Client: A histidine stands out in a loop at this site, beside a phenylalanine. The target is the 3-hydroxymyristoyl/3-hydroxydecanoyl-(acyl carrier protein) dehydratase from Methylocaldum, and the binder is a 78-residue minibinder.

Target sequence: MTTKSHLVSAEQPVFAGHFPGNPILPGVLLLAFARRTLTETYGYPCRIRRIVRQKFLAPVLPSQTVQVECVPTGSDRLPTEVACRFVNQDGVLVAKADFVVEFSS

Starting binder: GEEDEEPEWNDSMIFDKPLAKVVREFLDNGGKIDKKIARKFAKKVKKKNRKSFYKILRLAIKLIVDPNVDLDDFLEKQ

Co-folded model of the target and the binder:
């Protein structure tokens, strides 16, 4: 299992359009946190090739921290698939996603 | 199944679910946007939010296509 925490910067311009007066991180941007976690863990750039499953369970708000927890399958050196959970600083599961991934090694 | 347990809540879910489906189709279609599919899902969000829908879709695509994107710089400028 690999895990890394990511700060949701309150200054991201995307919040102005998503949504005025009610800023919430777009769920698809959790892909960035997942890629960052995998790249930092395995040391190579990571691509998401397929989204096998994806669920959004709670909103992600400015200034929160999102912990990405990934369970790899495939090769122990570089996984081909990961099951990821996205948990905020209060222990709330905000999203789940399963990815087919590819590393550039 | 697992999809039946997702909450039907707030404007973010109404926006994010269709957007995520377009991203999934993009990946399944060999990294190509089908404009008809993108328009189909964009119509599921409120008209006032469609400009943001396309903007955030393009952001998500950049994240997928560019394996070397500096995520801190990228998110700060978008």
């Amino acid at each position: 299992m690999t895990t890394k925490s990511h700060l949701v910067s309150a200054e991201q311009p995307v919040f102005a359009g998503h949504f005025p007066g009610n800023p919430i991180l777009p769920g698809v941007l959790l892909l960035a946190f997942a890629r960052r976690t995998l790249t930092e863990t395995y040391g190579y750039p990571c691509r998401i090739r397929r989204i096998v499953r994806q669920k959004f369970l709670a909103p992600v708000l400015p200034s929160q921290t999102v912990q990405v927890e990934c369970v790899p399958t495939g090769s122990d050196r570089l996984p081909t698939e990961v099951a990821c959970r996205f948990v905020n600083q209060d222990g709330v599961l905000v999203a789940k996603a399963d990815f087919v991934v590819e590393f550039s090694s | 199944g697992e999809e039946d347990e997702e909450p039907e809540w707030n404007d973010s879910m109404i926006f994010d679910k269709p957007l995520a489906k377009v991203v999934r189709e993009f990946l399944d279609n060999g990294g190509k946007i089908d404009k008809k599919i993108a328009r189909k899902f964009a119509k599921k969000v409120k008209k006032k939010n469609r400009k943001s829908f396309y903007k955030i879709l393009r952001l998500a695509i950049k994240l997928i296509v560019d394996p070397n994107v500096d995520l801190d710089d990228f998110l700060e400028k978008q």

Consultant: That histidine is target H18, and its neighbour is F19. Every structure and binding effect here is a prediction, not a measurement, and may be mistaken.

Client: With the starting binder as the template, what does E2R+L27P do?

Consultant: It brings a large predicted loss. Binder position 2 stays off the target, but L27, in helix 1, lies against the target's I48 to I51 strand, and proline gives up that contact. It probably distorts the helix too.

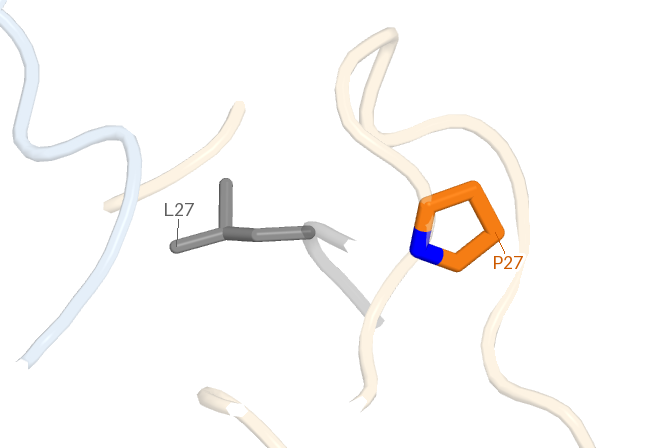
L27P, with the old binder laid onto the new pose and no target residue close enough to draw; close-ups show old side chains gray, new ones orange and target residues blue. Only one of the repeated predictions is pictured each time, with dashes for its possible hydrogen bonds; the text counts only contacts that most of the models share.

Client: And L59I+D72E?

Consultant: The pair is predicted to be harmless but no improvement, so the template stays. In binder helix 3, I59 only grazes target L29, which leucine contacts fully. In helix 4, the longer E72 keeps the salt bridge to target R36.

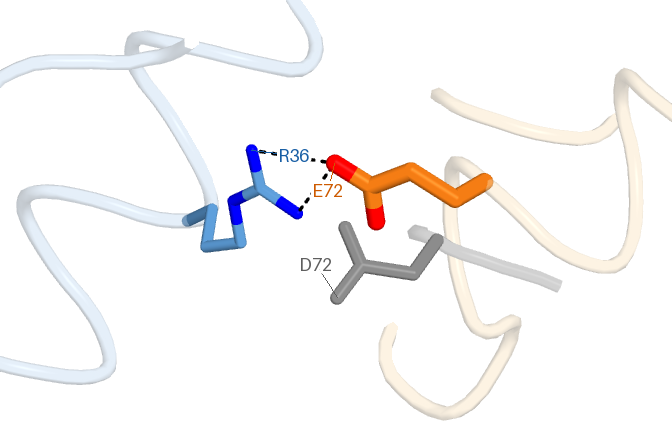
D72E with target R36.

Client: What about D16M+E76F?

Consultant: That is predicted to weaken binding greatly. In binder helix 1, D16 hydrogen-bonds to target H18 and the G27 backbone. Methionine loses both bonds, keeping only contact with target F56. Binder F76 reaches target S9, E11 and Q12, evidently without compensating.

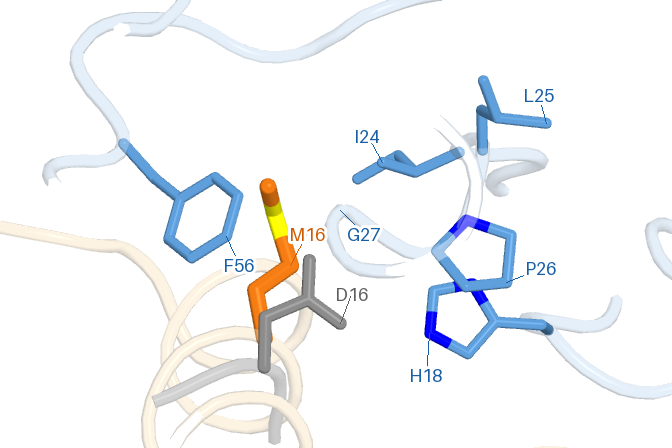
D16M with target H18, P26, G27 and F56.

Client: How does E2G+V23H fare?

Consultant: It ranks far worse. Position 2 still touches nothing. Binder V23, in helix 1, skims target V28, L31 and I51, while histidine presses against I51. A larger, polar ring may fit poorly among those hydrophobic residues.

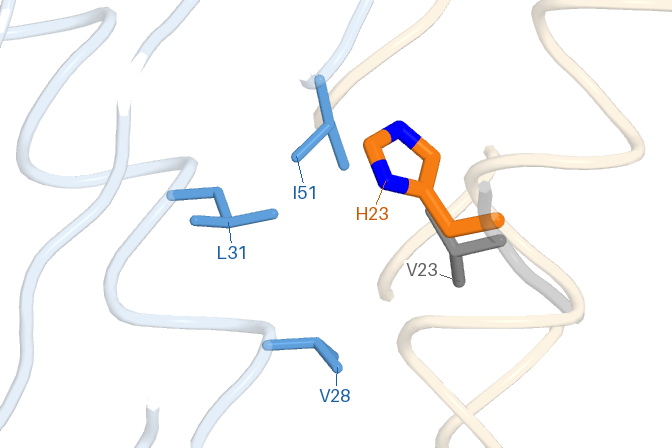
V23H with target V28, L31 and I51.

Client: What happens with I64Q+N68Y?

Consultant: Expect a large predicted loss. Binder I64, in helix 3, rests on target L31, and glutamine surrenders that hydrophobic contact, a plausible cause. Y68, in the following loop, does settle against target P45.

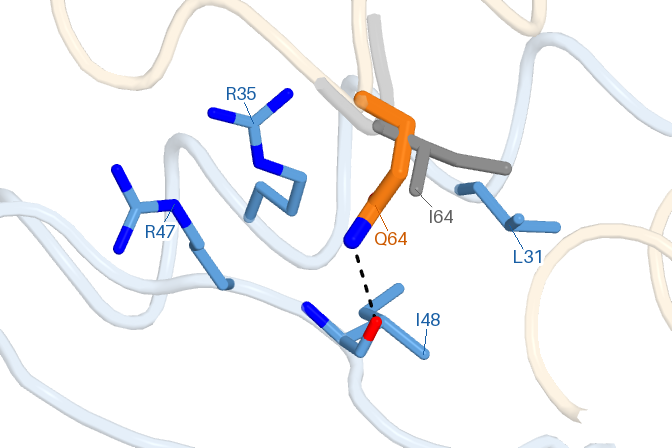
I64Q with target L31, R35, R47 and I48.

Client: And L27Q+A60I?

Consultant: This mutant is predicted to impair binding. Binder Q27 keeps target R50 and hydrogen-bonds to the I51 backbone, but loses leucine's broad cover of the strand. In helix 3, I60 meets target V28 as alanine does, so its bulk finds no new partner.

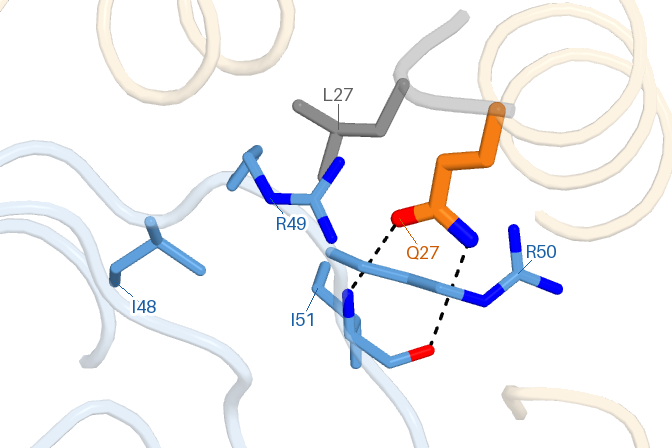
L27Q with target I48, R49, R50 and I51.

Client: What does D16N+I64L give?

Consultant: A predicted gain, making it the new template. Binder N16 preserves the hydrogen bonds to target H18 and G27 without a charge, which may make it easier to bury. L64 keeps target L31 and adds I48, although binder L27 loses I48. Either mutation could be responsible.

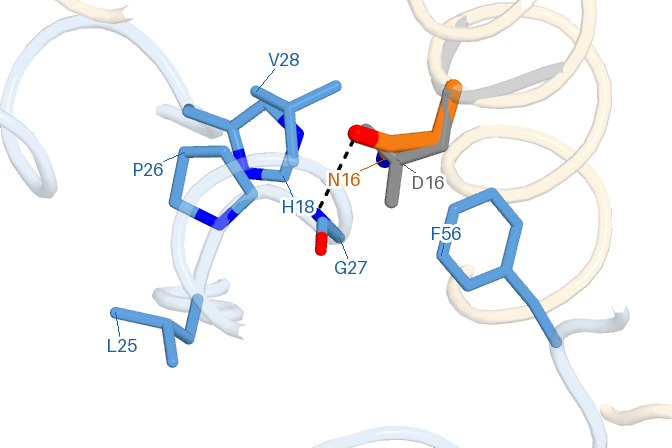
D16N with target H18, P26, G27 and F56.

Client: How about G31Y+K55R?

Consultant: It is predicted to strengthen binding, and both mutations carry forward. Neither original residue holds the target steadily. Now binder Y31, in a loop, hydrogen-bonds to the backbone of target I48, and R55, in helix 3, to that of V14. Longer reach plausibly brings those backbone groups within range.

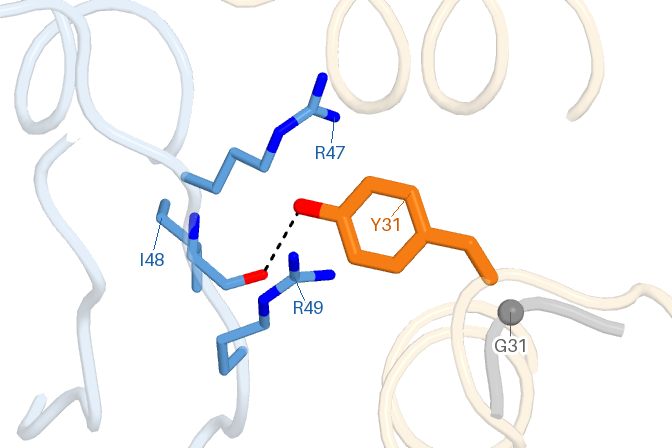
G31Y with target R47, I48 and R49.

Client: And P67F+Q78R?

Consultant: That ranks far worse. Binder P67 sits in a loop against target P45 and R47, while the terminal Q78 just brushes target P13. Losing proline's rigidity may matter, but the mutant has no reliable placement, so contacts cannot explain it.

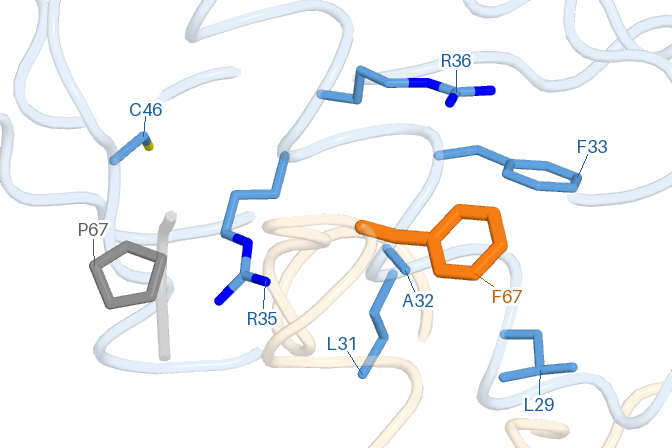
P67F laid onto the earlier design's pose, with target residues including A32, R35, R36 and C46.

Client: What about E2D+A60P?

Consultant: It is predicted to be very harmful, and how it would dock is uncertain. Binder E2 has no lasting target contact, whereas A60 faces target V28 from within helix 3. A proline disrupting that helix is the likelier culprit.

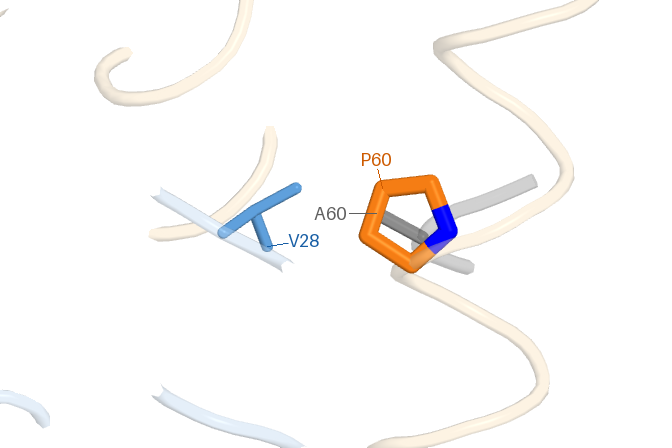
A60P with target V28.

Client: Where does E3D+V23A land?

Consultant: Far below the template, a large predicted loss. Binder position 3 remains free of the target. V23 lies against target V28 in this template, and alanine scarcely reaches it. Taken with V23H, this suggests a space suited to a medium hydrophobic side chain.

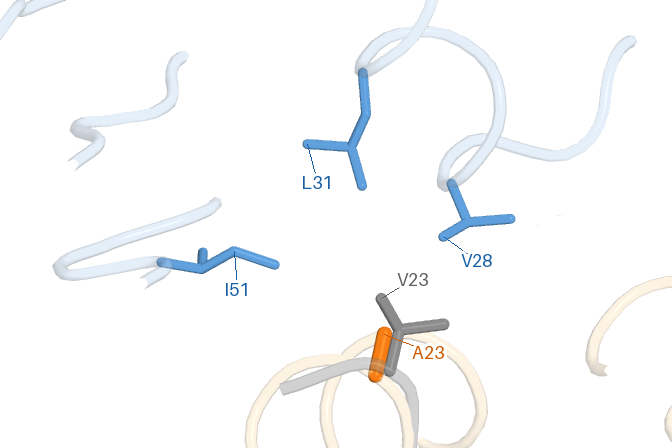
V23A with target V28, L31 and I51.

Client: And D4L+E76Y?

Consultant: It ranks about the same and is not kept. Binder position 4 stays clear of the target. Y76 trades a faint touch on target P13 for contact with E11, while binder R55 loses its hydrogen bond.

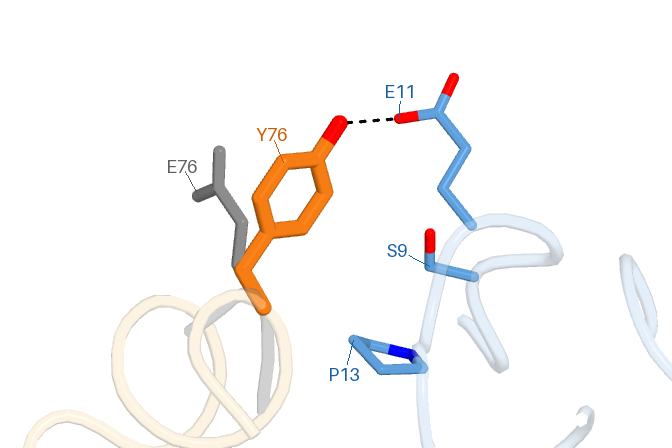
E76Y with target S9, E11 and P13.

Client: What comes of E5A+S12Y?

Consultant: This pair is predicted to improve binding and becomes the template. Binder position 5 has no steady contact either way. In helix 1, S12 touches only target I24, but tyrosine adds H18, F19 and F56 and hydrogen-bonds to the G27 backbone. A ring with a polar tip seems well matched to this aromatic hollow. Binder R55's hydrogen bond is absent here too.

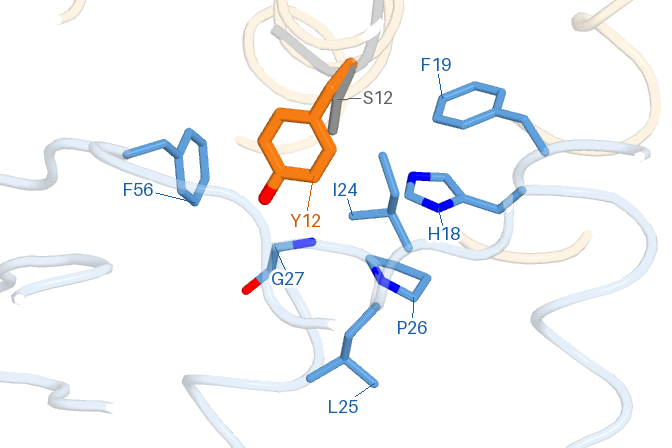
S12Y with target H18, F19, I24, G27 and F56.

Client: How does Y12M+I56H compare?

Consultant: It ranks far worse. Binder M12 stays near target H18, F19 and I24 but loses F56 and the G27 bond. In helix 3, H56 keeps target H18 and P26 but loses V14. Binder F15 also leaves target H18 and F19, so the grip on that loop appears to loosen.

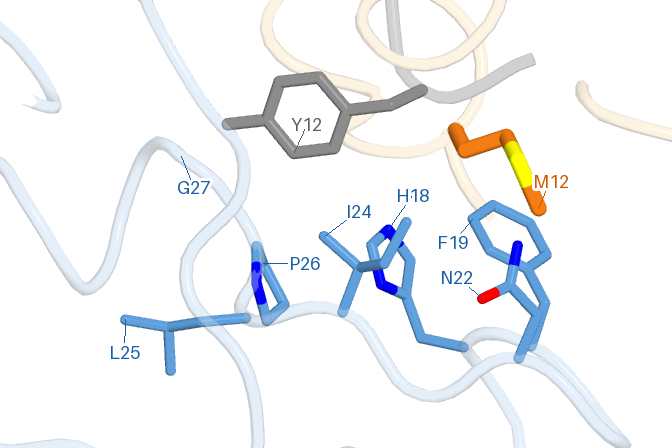
Y12M with target H18, F19, N22, I24 and G27.

Client: And D28Y+P67Q?

Consultant: A large predicted loss, with no dependable binding arrangement to interpret. Binder D28, in helix 1, only grazes target R50. Both mutants that replace P67 fail to dock convincingly, which implicates the proline, though each carries a second mutation.

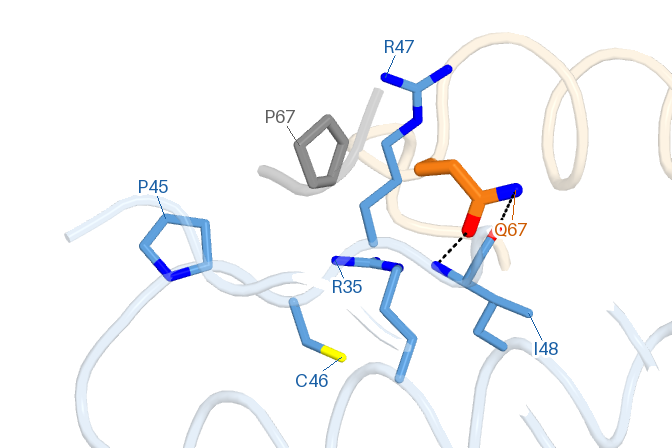
P67Q with target R35, P45, C46, R47 and I48.

Client: What about Y31L+L63W?

Consultant: It is predicted to weaken binding. Binder L31 lacks tyrosine's hydroxyl and loses the hydrogen bond to target I48. In helix 3, W63 keeps the backbone bond to target R35 and spreads over L31 and A32, but binder L64 loses its own bond to R35. The added bulk apparently does not offset the losses.

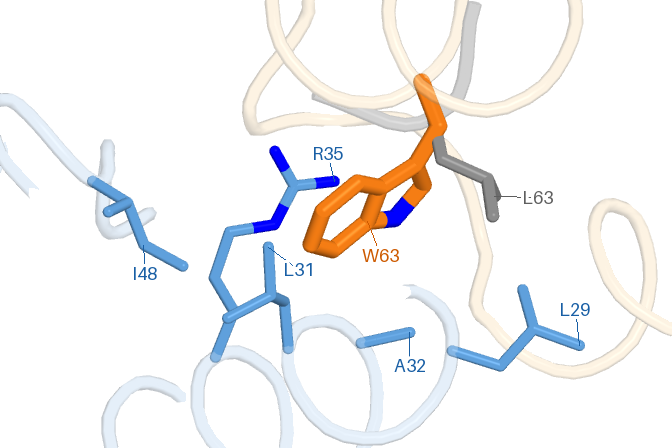
L63W with target L31, A32 and R35.

Client: And I56T+D66N?

Consultant: No real change is predicted, so the template stands. Binder T56 keeps target P26 but loses V14 and H18, while binder L59 picks up V14, perhaps compensating. N66 retains the loop's bond to target R35, which uses the binder's backbone rather than its side chain.

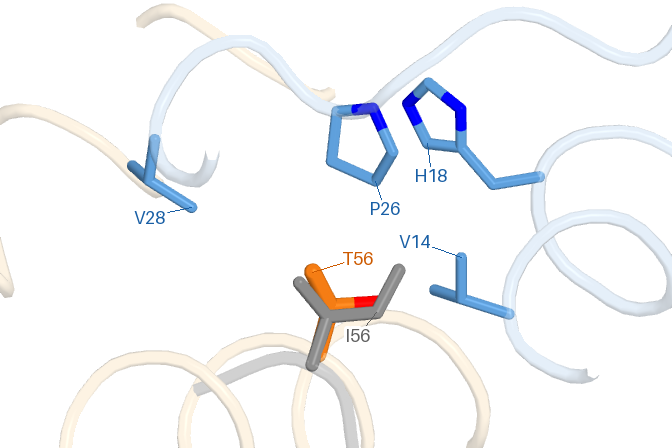
I56T with target V14, H18, P26 and V28.

Client: Which design is best overall?

Consultant: The one carrying E5A+S12Y+D16N+G31Y+K55R+I64L. It ranks far better than the start, with a confidently predicted interface.

Final binder: GEEDAEPEWNDYMIFNKPLAKVVREFLDNGYKIDKKIARKFAKKVKKKNRKSFYRILRLAIKLLVDPNVDLDDFLEKQ

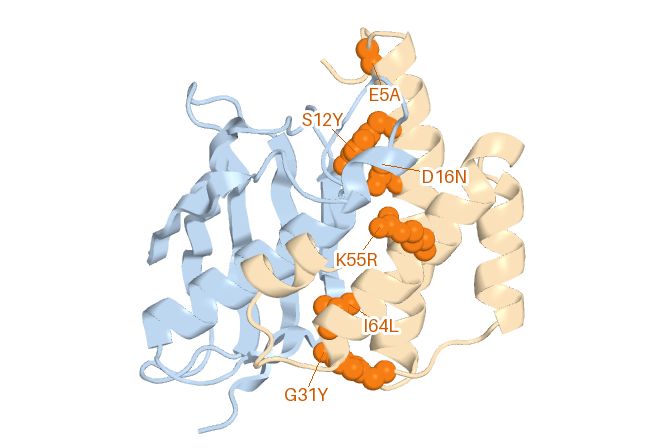
The final complex, with the target pale blue, the binder pale orange and side chains that differ from the start as orange spheres.

Client: So what does this target want from a binder?

Consultant: Around target H18, F19, G27 and F56, the predictions favor tyrosine at binder position 12 and a small hydrogen-bonding side chain at 16, asparagine or aspartate. Toward target V28, they favor valine at 23 and alanine at 60. Along the target's I48 to I51 strand, they favor leucine at 27 and tyrosine at 31, with binder R24 also bonding to the strand's backbone.

Near target R35, they favor an aliphatic residue at 64 and proline at 67, in a stretch whose backbone supplies the hydrogen bonds. Either acid at 72 can pair with target R36. Position 56 tolerates threonine, and the binder's first few residues offer little contact.

The predictions argue against prolines inside the contacting helices, enlarging or shrinking V23, and trading the hydrogen bonds at 12, 16 or 31 for purely hydrophobic side chains. Because the mutations come in pairs, each single-position preference remains an inference.